# Tuning a minibinder against the PARP1 BRCT domain

The target was the BRCT domain of mouse poly [ADP-ribose] polymerase 1.

Target sequence: PADKPLSNMKILTLGKLSQNKDEAKAVIEKLGGKLTGSANKASLCISIKKEVEKMNKKMEEVKEANIRVVSEDFLQDVSASTKSLQDLLSAH

Starting binder sequence: SLEAKRRAQLATVSRILEEAEIYYRKKGDLEKVMNLLKNVILNYMDNPDVVRMVEDFKRFMRRLAQ

All structures and binding outcomes here are computational predictions, not laboratory measurements.

## The face of helix 2

Checked in silico, the binder substitution N43D looked like a large downgrade. On the binder's second helix, N43 had hydrogen-bonded to the target's N66, including its backbone, and to R68. Aspartate is similar in shape but lacks the amide hydrogen-bond donor, which may explain why the variant could not be placed reliably. The starting sequence remained the working design.

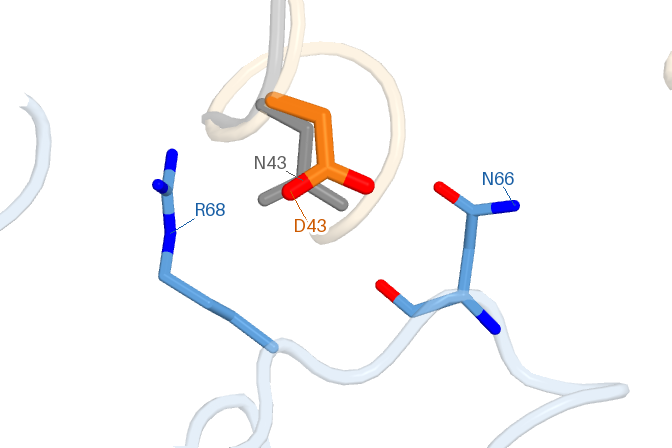
N43D overlaid on the earlier pose, with the old side chain in gray, the new one in orange and target residues N66 and R68 in blue. Only one of the repeated predictions is pictured each time, with dashes for its possible hydrogen bonds; the text follows the consensus of the predictions, so the two can differ.

The variant with V40L and L42M was predicted to bind worse. Binder V40 had rested against target N66, and binder L42 against the hydrophobic target residues M9 and L89. Both substitutions kept the side chains nonpolar, suggesting a problem of shape, but this comparison alone could not say where.

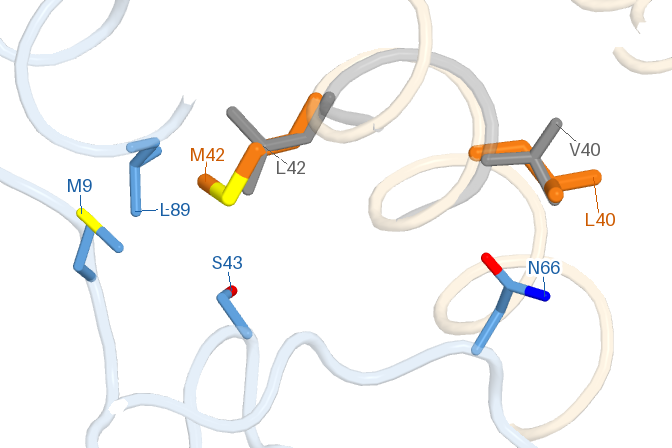
L42M and V40L with target residues M9, S43, N66 and L89.

Once K32N and N35W were made, the modelled interaction was severely undermined. Binder K32 had leaned on target N40, while binder N35 hydrogen-bonded to the target backbone at N40 and A42. A bulky tryptophan probably could not reproduce that close polar fit, though shortening the lysine may also have mattered.

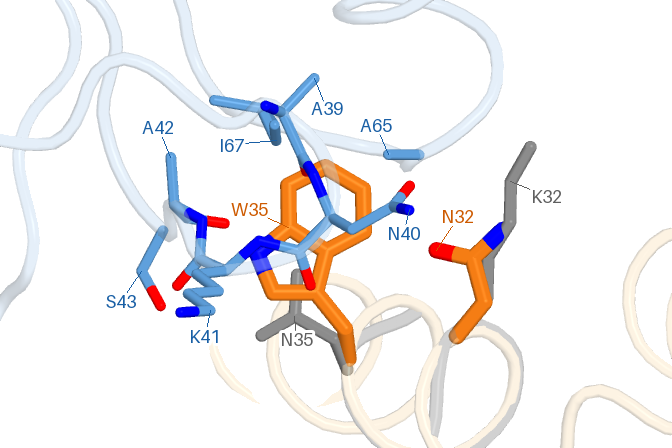
N35W and K32N overlaid on the earlier pose, beside the target loop from A39 to S43.

The computed verdict on K38I with V40I was a large downgrade. Binder K38 had only grazed target N8 and S43, and binder V40 had met target N66. No dependable pose emerged, and those modest contacts did not explain so large a loss.

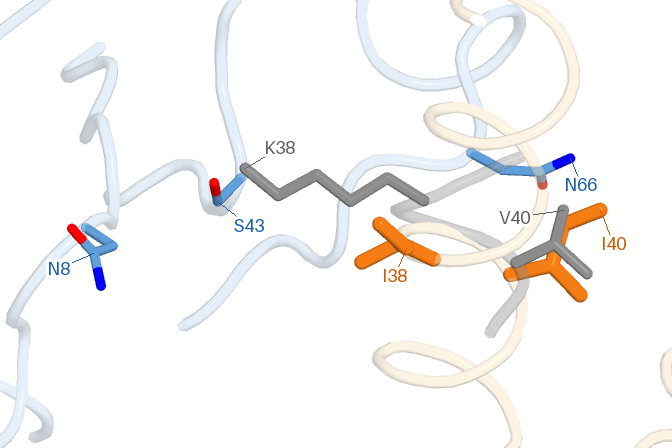
K38I and V40I with target residues N8, S43 and N66.

The variant carrying N39S and N43Q was expected to bind far worse. Binder N39 had hydrogen-bonded to target S43 and the backbone of A42 and A65, bridging separate stretches of the chain, while binder N43 held target N66 and R68. Serine is shorter than asparagine and glutamine longer, so either could have put its polar group out of register.

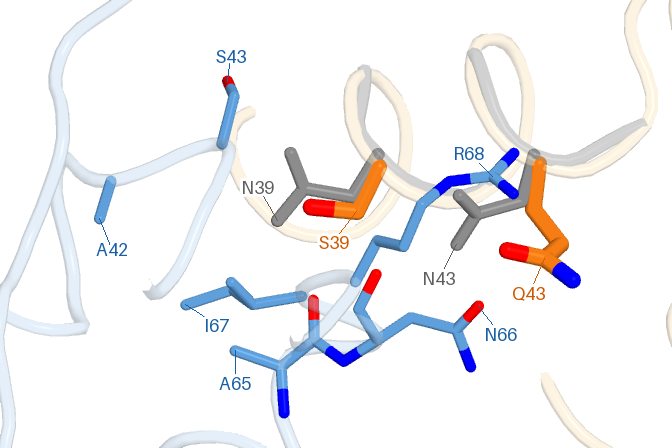
N39S and N43Q overlaid on the earlier pose, near target residues A42, S43, A65, N66 and R68.

With L36V in place, the predicted interaction was weakened, and the binder's placement became uncertain. Binder L36 had nestled against target A65 and N66. Valine is also hydrophobic, but it reaches less far and is less comfortable in a helix, and either difference could account for the loss.

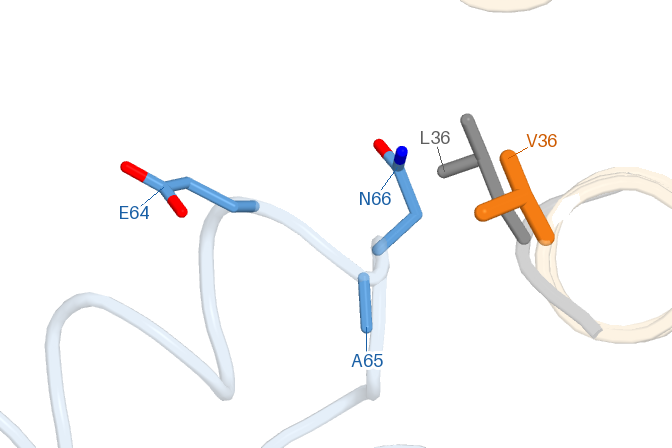
L36V with target residues E64, A65 and N66.

In silico, N35Y with N39W looked like a major step down. Both binder asparagines had hydrogen-bonded to the target's backbone, converging on A42. Such bonds require a close approach, which large aromatic rings would plausibly obstruct.

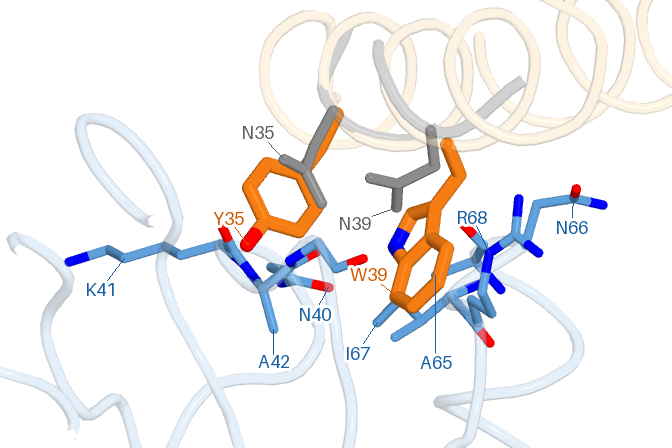
N39W and N35Y overlaid on the earlier pose, with target residues N40 to S43 and A65 to R68.

## Helix 1 and the connecting loop

The I16Y and D29Q variant was predicted to bind much worse. Binder I16, on helix 1, had only brushed target N66, and D29, in the binder's loop, had no consistent target contact. The contacts offered little explanation, though either substitution might have disturbed the binder's own fold.

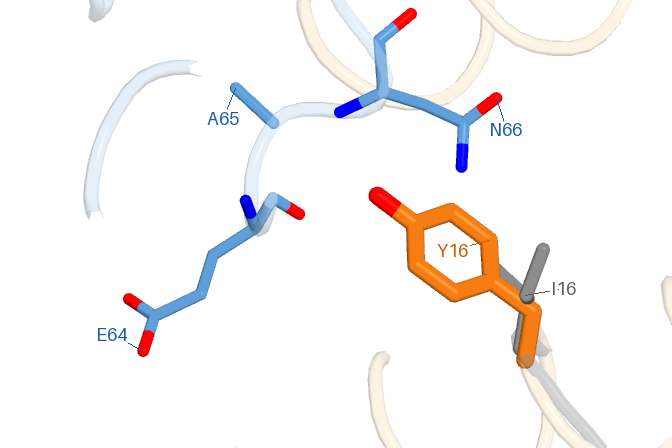
I16Y overlaid on the earlier pose, near target residues E64, A65 and N66.

## Around the target's N40 and N66

Once N35K was made, the computed interaction was sharply undermined, leaving no well-defined pose. Binder N35 had lain against target N40 and K41 while bonding to the neighboring backbone. Lysine can donate hydrogen bonds too, but its length, flexibility and positive charge probably suited this site less than a compact amide did.

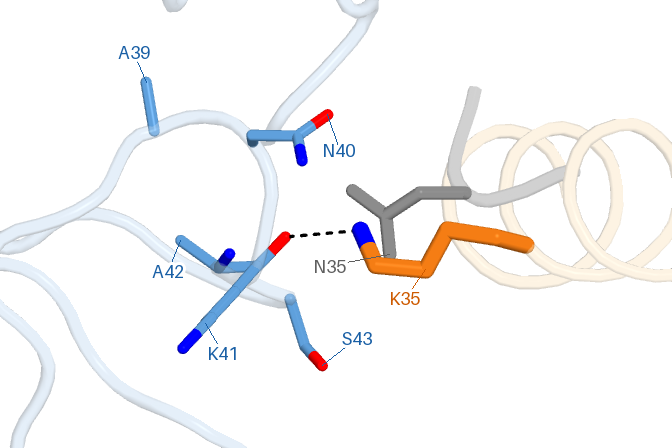
N35K with target residues A39, N40, K41, A42 and S43.

N43E came out of the calculation as a large downgrade. A glutamate near target R68 might seem to promise a salt bridge, but no convincing complex emerged. Like aspartate, it cannot donate a hydrogen bond to a backbone carbonyl, so both results suggested that the link to target N66 mattered more than opposite charges.

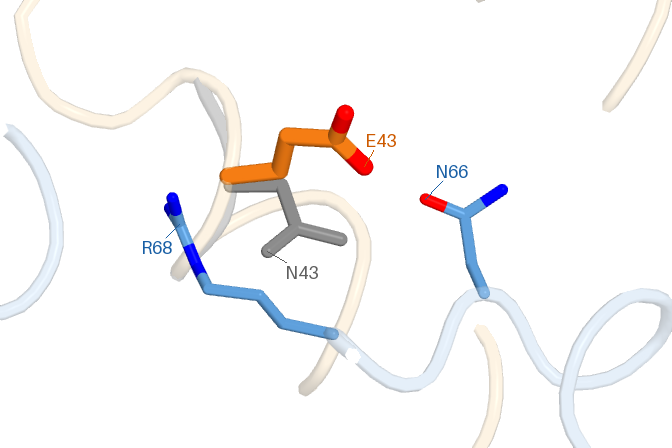
N43E overlaid on the earlier pose, beside target residues N66 and R68.

The V40L variant was predicted to bind better and became the working design. Leucine touched target N66 just as valine had, so the gain may have come from a snugger fit or leucine's greater preference for helices. The result also implicated L42M in the earlier loss, since that substitution was all that separated the two variants.

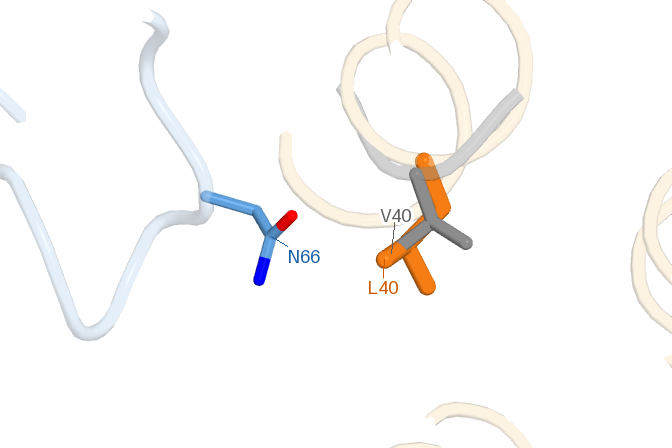
V40L beside target residue N66.

After L36R and N43T were added, the modelled interaction was far weaker. Arginine put a long, charged side chain where binder L36 had met the small, nonpolar target A65. Threonine probably lacked the reach to replace binder N43's bonds to target N66 and R68. Either could have been responsible.

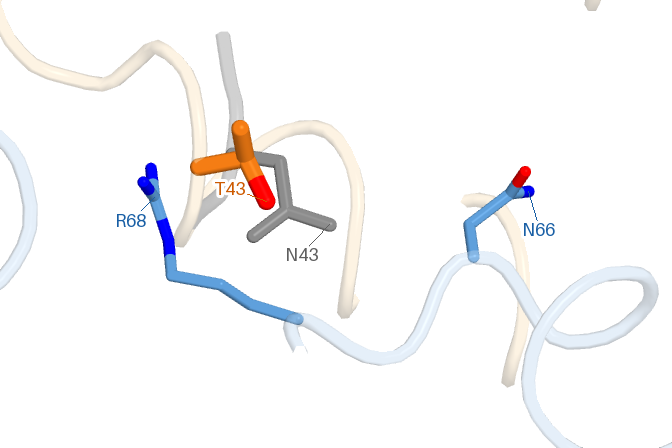
N43T with target residues N66 and R68.

Checked computationally, L36F with L40V looked like a steep downgrade. L40V undid the favorable substitution beside target N66, while L36F placed a rigid ring where leucine had met target A65. The drop was larger than the earlier gain from V40L, hinting that phenylalanine carried a cost of its own.

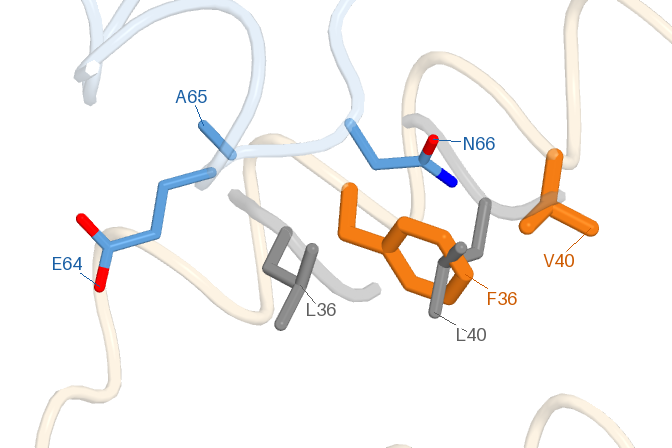
L36F and L40V with target residues E64, A65 and N66.

## The rim of the interface and beyond

The M61I variant was expected to bind better, and the substitution joined V40L in the working design. Neither methionine nor isoleucine at this position on binder helix 3 made lasting contact with the target. The interface therefore did not explain the gain, though better packing within the binder was one possibility.

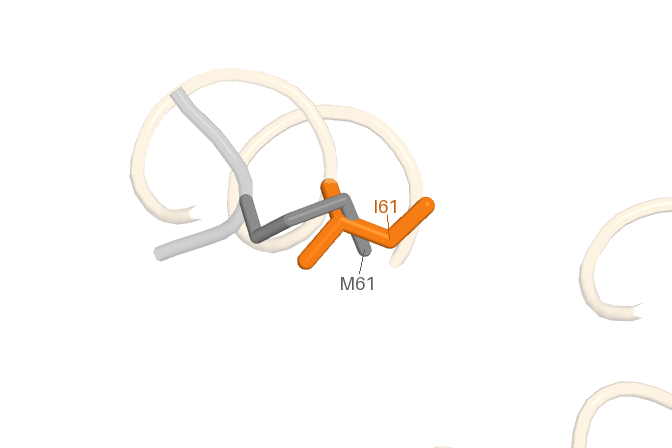
M61I, with no target residue close enough to be drawn.

Once Y23K and M45A were made, the predicted interaction was greatly strengthened, and both were carried forward. On binder helix 1, Y23 had made no regular target contact, whereas K23 just reached target E64, a potentially helpful pairing of charges. In the loop after helix 2, binder M45 had pressed against target Q86, which A45 only skimmed. Binder E31 also gained contact with target N40. The binder may have settled more comfortably, but neither substitution was tested alone.

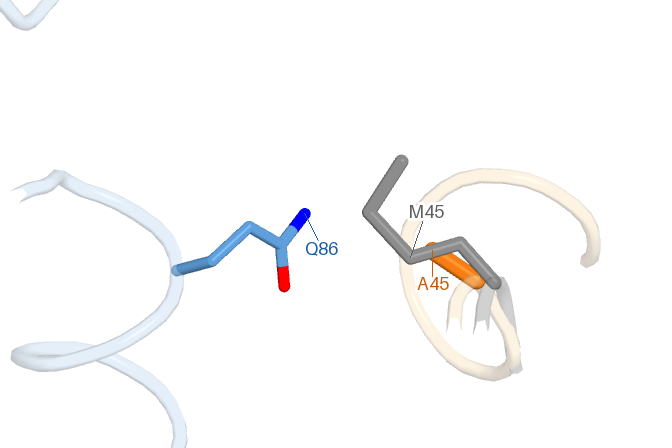
M45A beside target residue Q86.

## The target loop from A39 to A42

In silico, N35R looked like a large downgrade, and it was not kept. In the working design, binder N35 hydrogen-bonded to the backbone of target A39, N40 and A42 and lay against N40 and K41. Arginine retained only N40 as a partner.

The effect spread: binder E31 and K32 lost contact with target N40, and binder N39 lost its bond to target A42. New contacts from binder L42, N43 and A45 to target S43, R68 and Q86, respectively, did not compensate. The pattern suggested that the longer side chain had tilted the helix.

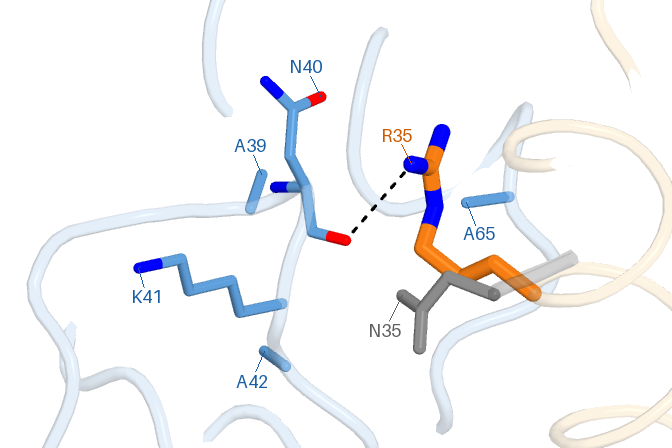
N35R with target residues A39, N40, K41, A42 and A65.

## What this target wants from a binder

The best design combined Y23K, V40L, M45A and M61I. It was predicted to bind far better than the start, with a confidently modelled interface.

Final binder sequence: SLEAKRRAQLATVSRILEEAEIKYRKKGDLEKVMNLLKNLILNYADNPDVVRMVEDFKRFIRRLAQ

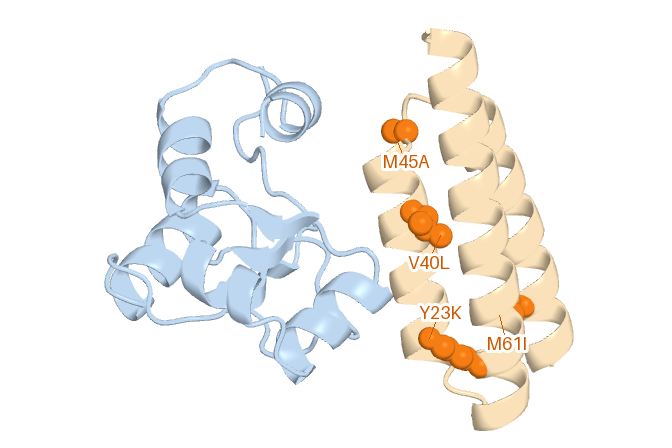
The final complex, with the target in pale blue, the binder in pale orange and side chains that differ from the start as orange spheres.

The predictions favor a helix presenting asparagines at binder positions 35, 39 and 43. These compact, neutral amides hydrogen-bond to the target's backbone around A39 to A42 and A65 to N66, and also engage its S43 and R68. Every variant that replaced one of them fared far worse.

Alongside them, the predictions favor leucines at binder positions 36, 40 and 42, against target A65, N66 and M9, respectively, with binder E31 and K32 resting on target N40. Farther out on the binder, they favor isoleucine at 61 and the pairing of lysine at 23 with alanine at 45. They argue against charged, aromatic or differently sized replacements for the asparagines, and against reshaping the leucines, even with other hydrophobic side chains.